# Minibinder design against an NADH:flavin oxidoreductase

The target is an NADH:flavin oxidoreductase/NADH oxidase N-terminal domain-containing protein from Opisthokonta.

Target sequence: MSTPALFKPIQVGQHTLKHRIVMAPLTRFRADPTTGAPLPDMVSQYYEQRATAGGLIITEATAISPGAGAPIGTPGIYNAEQIKAWQQVTTAVHKKGGLIFMQVWHLGRAGSNPVSSSDIAIASPSPLGGGAFDRPQALSVDGILAITQEFVQAAKNAIEAGFDGVEIHAGNGYLLDQFIQASCNKRTDEYGGSTENRCRMVMQVVAAVAQAIGDNKTAIRFSPWSDFHDMHQGEPTVDTWSYLTRQLNTHHPHLAYLHFMEARINLMEDDRLDEEADDSTCSLDPFRALWSGPFISAGNYRPQSAYNRAEKSPNNLVAMGRVFISNPDLVDRVRNHWTLSPYCRATFYSPGPDGYLDYPYYTPTPQLD

Starting binder: MKKYNAEEPIEFDFGGYHVTLDEKGILKIDSDNKEVENPSVKFSREQLKQIFSSFPDEHSDESVISYLIFLLMSL

Here is the predicted structure of the unmutated complex.
Amino acid sequence: MSTPALFKPIQVGQHTLKHRIVMAPLTRFRADPTTGAPLPDMVSQYYEQRATAGGLIITEATAISPGAGAPIGTPGIYNAEQIKAWQQVTTAVHKKGGLIFMQVWHLGRAGSNPVSSSDIAIASPSPLGGGAFDRPQALSVDGILAITQEFVQAAKNAIEAGFDGVEIHAGNGYLLDQFIQASCNKRTDEYGGSTENRCRMVMQVVAAVAQAIGDNKTAIRFSPWSDFHDMHQGEPTVDTWSYLTRQLNTHHPHLAYLHFMEARINLMEDDRLDEEADDSTCSLDPFRALWSGPFISAGNYRPQSAYNRAEKSPNNLVAMGRVFISNPDLVDRVRNHWTLSPYCRATFYSPGPDGYLDYPYYTPTPQLD
Amino acid sequence: MKKYNAEEPIEFDFGGYHVTLDEKGILKIDSDNKEVENPSVKFSREQLKQIFSSFPDEHSDESVISYLIFLLMSL
Repeated sequence: MSTPALFKPIQVGQHTLKHRIVMAPLTRFRADPTTGAPLPDMVSQYYEQRATAGGLIITEATAISPGAGAPIGTPGIYNAEQIKAWQQVTTAVHKKGGLIFMQVWHLGRAGSNPVSSSDIAIASPSPLGGGAFDRPQALSVDGILAITQEFVQAAKNAIEAGFDGVEIHAGNGYLLDQFIQASCNKRTDEYGGSTENRCRMVMQVVAAVAQAIGDNKTAIRFSPWSDFHDMHQGEPTVDTWSYLTRQLNTHHPHLAYLHFMEARINLMEDDRLDEEADDSTCSLDPFRALWSGPFISAGNYRPQSAYNRAEKSPNNLVAMGRVFISNPDLVDRVRNHWTLSPYCRATFYSPGPDGYLDYPYYTPTPQLD
Repeated sequence: MKKYNAEEPIEFDFGGYHVTLDEKGILKIDSDNKEVENPSVKFSREQLKQIFSSFPDEHSDESVISYLIFLLMSL
């Protein structure tokens, strides 16, 4: 009996993973509102429950600085209290033989301190309006360089806290994505216009972080097909993210992984398990073809689609999100084809252990009738 | 710092969705598409006070909720 590709080993950075199911970043609002530190007992138990020997966890997005604009209740990695609290989390994951990367971010125009590539506010998804998004301040070149160093210091702090590496968040309409996207980036200097110029800040952040902590502890996440920020038709999406992927493969071939989100996510809809949906116009395959290292695919993956992805793409891993909330033993459930517990959105962000630590492990049907 | 008034429910339209944040801290997002579940998420009063205080006073309640929804929709 051959082992499924999803459960075959793969080298990621300095580590040999024993399976290719990755816990995706998930915001849970369980950080101390005064210090920005994850609540260490609760959060360490949460990640420990989901850790597996040779399995990879990516944390919830963690702010690089106070100026990153993250809401109070989400964690940071820029002070001593935060570093100490995160050490308890990494210790708990490592005791299970698991690996853990910290996702680091700056929210840009999507945060409470709106700065961006240009002074272009987030467009409402509806022509009827709705949200009142403030016009951000366009960053100066000195501001870009200062934020690049905030990413570097956050990465150093994550390594000090015991993380196996960091994932730079360059997707989902946050700061680095605001530089990549032509609809948002209207700069006329060396950071705007051409594909090369729009990608300059993200490439500088990758280079600076990799120099500080090592290529093999550095990773990055993109969302080329996101509904919230790619309505621009000036330059095709495939060209922009193919350029980025090609540059990363050429200049940083030893990055731990690249991480890409699929187009098939509608975050306002619950999972309707349409695993047969064909979206050939929004494929990640152009980017997969350009990267020789580990490639993480994310976006509404379920057990069967995870198996299929790993069989089809031999350097791929699959990140699973919401189902990890309700299934602390998800990896075992997928391996054994056990049923999954449904998640409940109502408790995603509520305080305390309810809907956080109390999802059941799989219980086999009794055979004692 | 932006203050949260728990006694005043917030209601507005956002991108084809109808958004409400009620006095119990339930953020409900209703879609016009009848084939999808209407998600709701709960925040405590203390969480909402803290989230709102992340923002300057001049932000509207709708603006704060719009930034929060953008965060939730990007996961």

All structures and outcomes here are predictions from a structural model and have not been verified by measurement.

1. Binding to the target under S63G is predicted to be impaired. In the starting design, Ser63 of the binder's second helix lies against the target's Ala132 and hydrogen-bonds to its backbone. The glycine variant cannot be placed reliably on the target. Glycine has no hydroxyl to offer and tends to loosen a helix, and either could account for the loss. The starting design remains the incumbent.

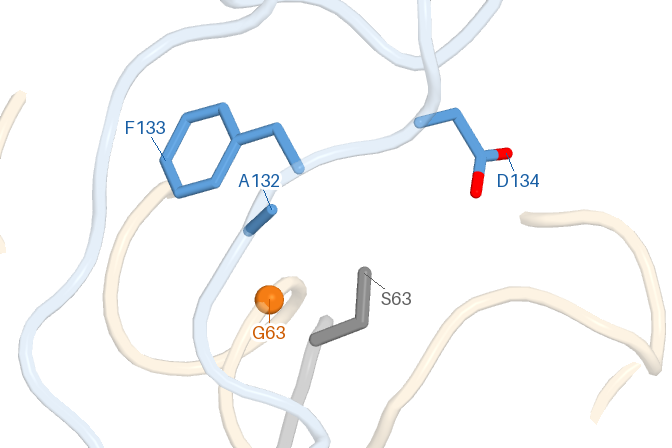
S63G beside the target's Ala132, Phe133 and Asp134, with the old side chain in gray, the new one in orange and target residues in blue. Here and below, any dashes link polar atoms that lie close in one sampled model; the text goes by what most predictions agree on, which may be fewer bonds.

2. The predicted affinity of the L71Y variant, set against the incumbent, comes out far behind. Leu71, also in the second helix, nestles among the target's Thr27, Phe29, Pro71 and Trp105. With tyrosine there, the model finds no convincing binding arrangement. A longer, rigid ring with a polar tip probably does not fit this largely hydrophobic pocket, and Leu71 stays.

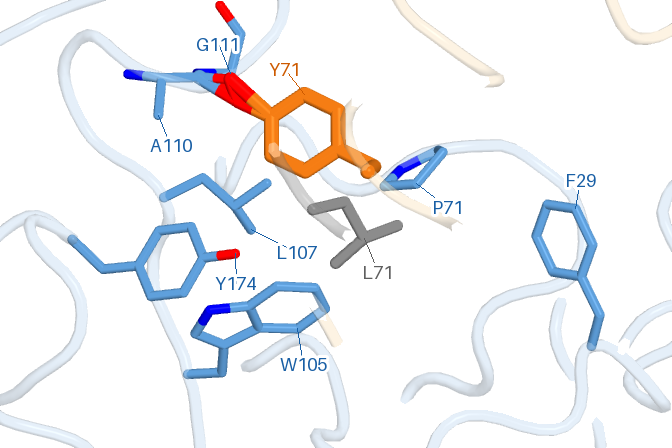
L71Y with the target's Phe29, Pro71, Trp105 and Tyr174.

3. The next swap is Q50N, and predicted binding improves. Gln50, in the binder's first helix, rests against the target's Pro33 and Ile72. Asparagine keeps the amide on a side chain one methylene shorter and touches only Ile72. The shorter reach may suit this spot, but the contacts alone do not explain the gain. This candidate becomes the incumbent, and Q50N is carried forward.

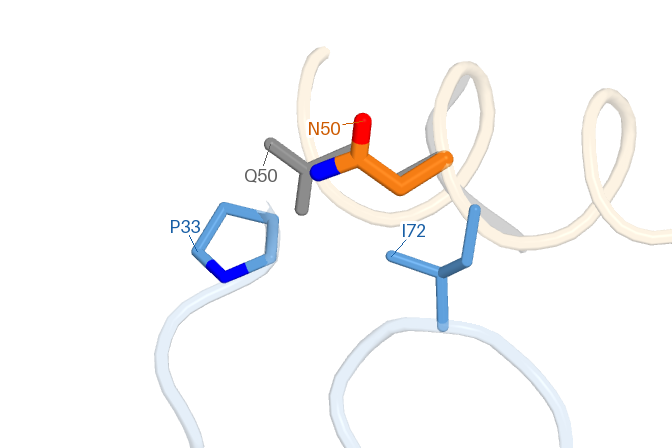
Q50N next to the target's Pro33 and Ile72.

4. With I29M, the binder likely ranks far below the incumbent. Ile29 sits on the binder's third strand and makes a hydrophobic contact with the target's Met268. Methionine is also nonpolar, but it is unbranched and more flexible, and the resulting complex is too uncertain to read contacts from. The site may depend on isoleucine's particular shape. The swap is dropped.

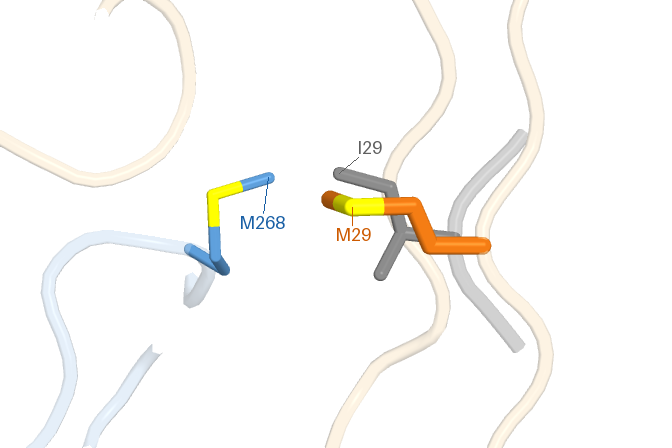
I29M, overlaid on the incumbent's pose, with the target's Met268.

5. Binding under I29V is expected to be severely impaired. Valine keeps the beta branch that suits a strand but is one carbon smaller, and this candidate also lacks a dependable placement. Branching alone is evidently not enough. The extra carbon of the binder's Ile29 may be needed to reach the target's Met268 or to support the binder's own fold, so isoleucine is retained.

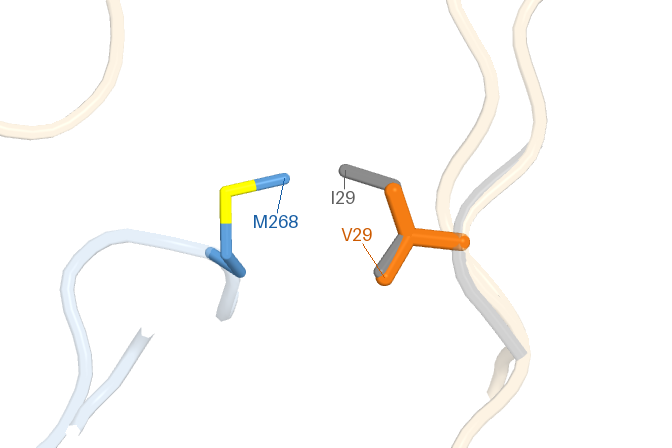
I29V, superimposed on the incumbent's pose, near the target's Met268.

6. The modelled affinity of the F14Y variant comes out about even with the incumbent's. Phe14, on the binder's first strand, leans on the target's Leu128, Gly130 and Phe133. Tyrosine adds a hydroxyl to the ring and makes no consistent contact with the target. Since losing those contacts costs so little, they probably contribute only modestly. The incumbent keeps Phe14.

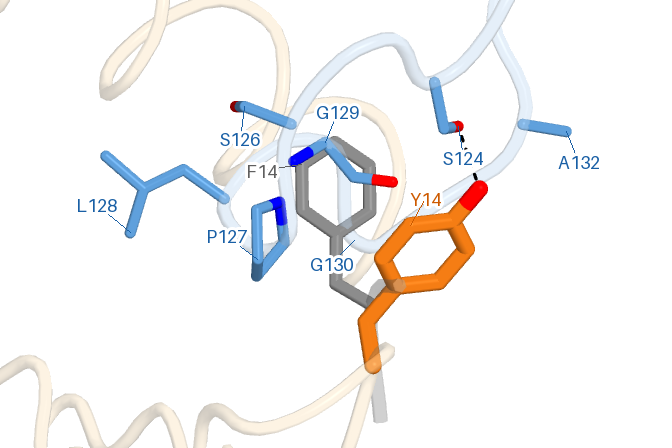
F14Y alongside the target loop that includes Pro127, Leu128, Gly129 and Gly130.

7. For I29L, predicted binding worsens sharply. Leucine matches isoleucine in size but branches one carbon farther out, and the model again fails to settle on a complex. Methionine, valine and leucine all fare badly at this binder position, which suggests that it needs both the size and the branching of isoleucine. The contact with the target's Met268 hardly explains such selectivity by itself, so packing within the binder may be involved. Ile29 stays.

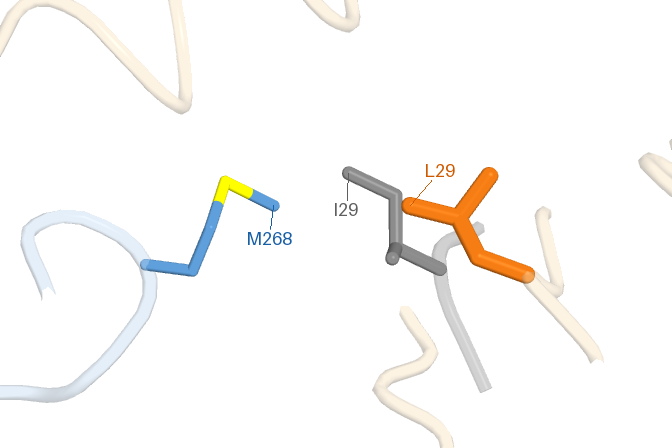
I29L beside the target's Met268.

8. With S54W, the binder is expected to rank well below the incumbent. Ser54, in the first helix, hydrogen-bonds to the backbone of the target's Ile72, while its own backbone bonds to the target's Ser112. The tryptophan variant has no trustworthy position on the target. Serine lies close to the target here, so a bulky indole likely crowds the surface as well as removing the hydroxyl. The swap is not kept.

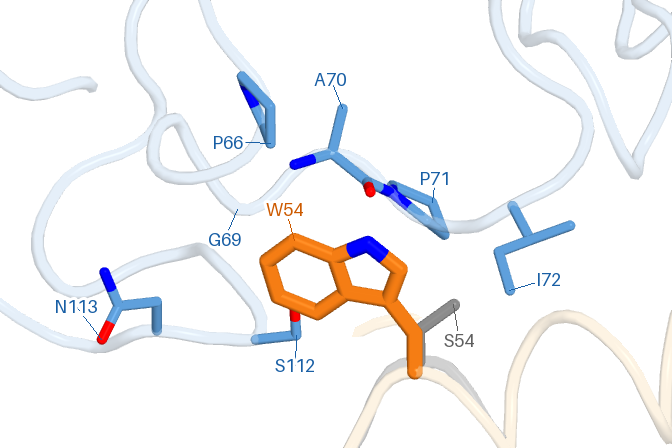
S54W, laid over the incumbent's pose, with the target's Pro71, Ile72, Ser112 and Asn113.

9. Binding to the target under F70N is computed to be impaired. Phe70, in the second helix, fills a broad site formed by the target's Ala110, Ile122, Leu128, Phe133, Gly173, Tyr174 and Phe228. Asn70 instead touches the target's His229 and hydrogen-bonds to it through the binder's backbone, and the binder's Met73 picks up a contact with the target's Asn266. These additions apparently do not make up for losing an aromatic ring from mostly nonpolar surroundings. Phe70 is retained.

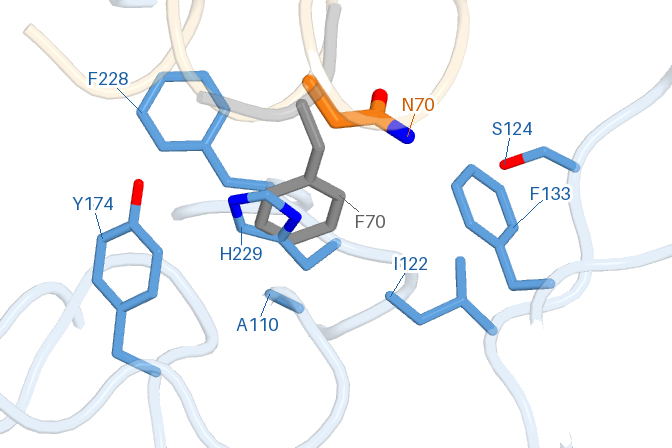
F70N among the target's Ala110, Ile122, Phe133, Tyr174, Phe228 and His229.

10. The expected affinity of the Y17F variant is roughly level with the incumbent's. Tyr17, on the binder's second strand, rests on the target's Pro127. Phenylalanine lacks the hydroxyl and only grazes the target's Asn266. Neither the hydroxyl nor the proline contact seems to matter much, and the incumbent is unchanged.

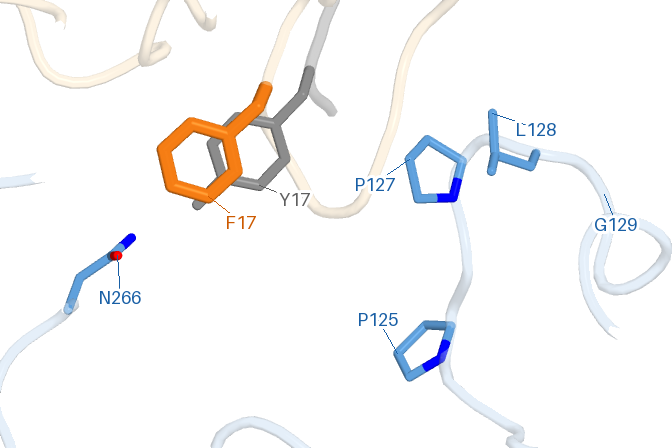
Y17F with the target's Pro127, Leu128 and Asn266.

11. The swap here is V41A, and modelled binding worsens greatly. Val41, on the binder's fourth strand, sits against the target's Arg345 and Tyr349. Next to it, the binder's Lys42 forms backbone hydrogen bonds with the target's Ala346 and Ser350. The alanine variant yields no credible complex. Alanine offers less nonpolar surface and is less suited to a strand, so it may weaken both the packing and the neighbouring backbone pairing. Val41 stays.

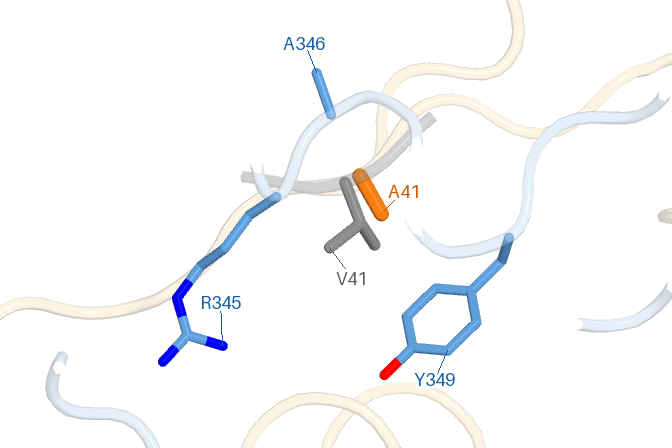
V41A, overlaid on the incumbent's pose, with the target's Arg345, Ala346 and Tyr349.

12. With G15L, the binder likely ranks far behind the incumbent. Gly15 lies in the loop between the binder's first and second strands and just brushes the target's Pro125, Gly129 and Gly130. Once leucine is present, the binder's placement becomes uncertain. There may be no room for a side chain against this target loop, or the binder's turn may need backbone angles that only glycine adopts easily. The swap is discarded.

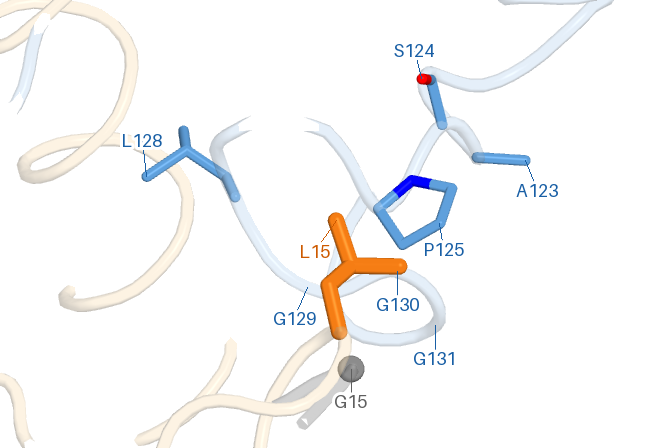
G15L, set onto the incumbent's pose, near the target's Pro125, Gly129 and Gly130.

13. Binding under N50S is predicted to be heavily impaired. The binder's Asn50 touches the target's Ile72, whereas the serine variant cannot be positioned with confidence. Shortening glutamine to asparagine helps in the model, but going smaller still and giving up the amide does the opposite. The position seems to prefer an amide of intermediate length, although the contacts do not show why. Asn50 is kept.

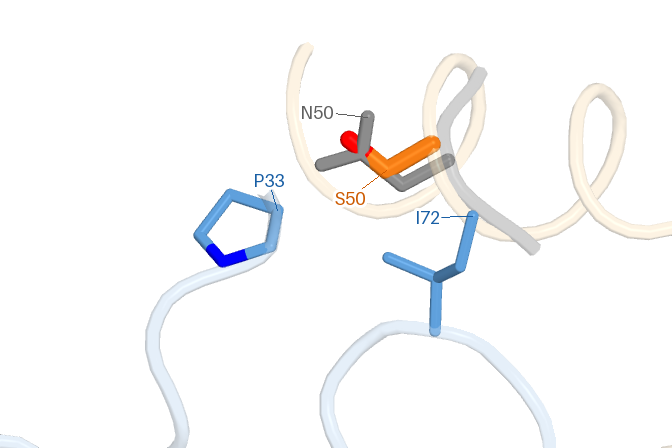
N50S beside the target's Pro33 and Ile72.

14. The computed affinity of the L75Q variant, set against the incumbent, comes out ahead. Leu75, the binder's C-terminal residue, lies against the target's Leu26 and Thr27. Glutamine gives up Leu26 but stays on Thr27 and hydrogen-bonds to both its backbone and its side chain. Elsewhere, the binder's Phe70 loses contact with the target's Phe228. The gain plausibly comes from the amide satisfying polar groups that leucine can only cover. This candidate becomes the incumbent.

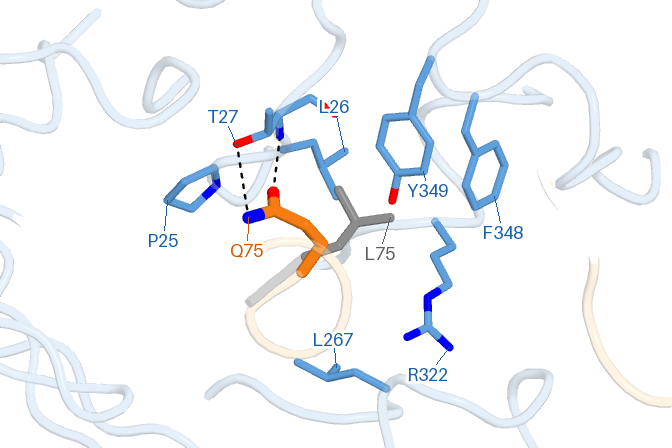
L75Q with the target's Pro25, Leu26, Thr27 and Arg322.

The best design overall carries Q50N and L75Q. It is predicted to bind far better than the starting design, and its interface is modelled with confidence.

Final binder: MKKYNAEEPIEFDFGGYHVTLDEKGILKIDSDNKEVENPSVKFSREQLKNIFSSFPDEHSDESVISYLIFLLMSQ

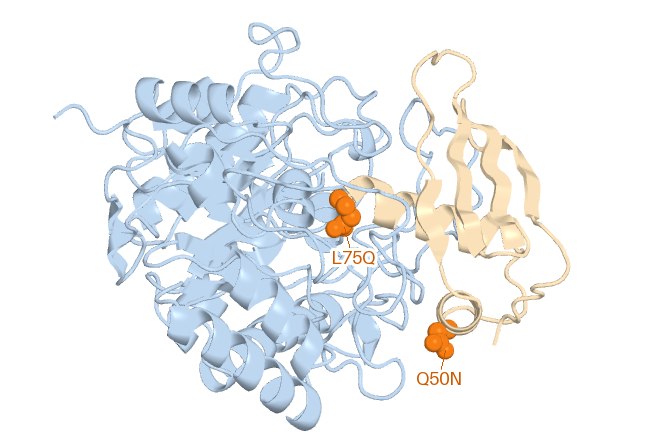
The whole final complex, with the target in pale blue, the binder in pale orange and the side chains that differ from the start as orange spheres.

Against this target, the predictions favor a binder with well-fitted hydrophobic side chains. The second helix supplies Phe70 for the site around the target's Ile122, Phe133 and Tyr174, and Leu71 for the pocket at the target's Phe29, Pro71 and Trp105. The strands supply Ile29 against the target's Met268 and Val41 against its Arg345 and Tyr349.

Where the target exposes hydrogen-bonding groups, the predictions favor polar partners of matching reach: Ser54 for the backbone of the target's Ile72, Ser63 for that of its Ala132, and Gln75 for its Thr27. Binder position 50 does best with asparagine among the residues tried. The binder's Lys42, Gln47, His59, Tyr67 and Ser74 also form hydrogen bonds in the final model, but their importance is untested.

Binder positions 14 and 17 appear to accept either phenylalanine or tyrosine. The changes to avoid, according to the model, are added bulk at Gly15, Ser54 or Leu71, trimming of Val41, Asn50 or Ser63, a small polar residue in place of Phe70, and even conservative replacements of Ile29.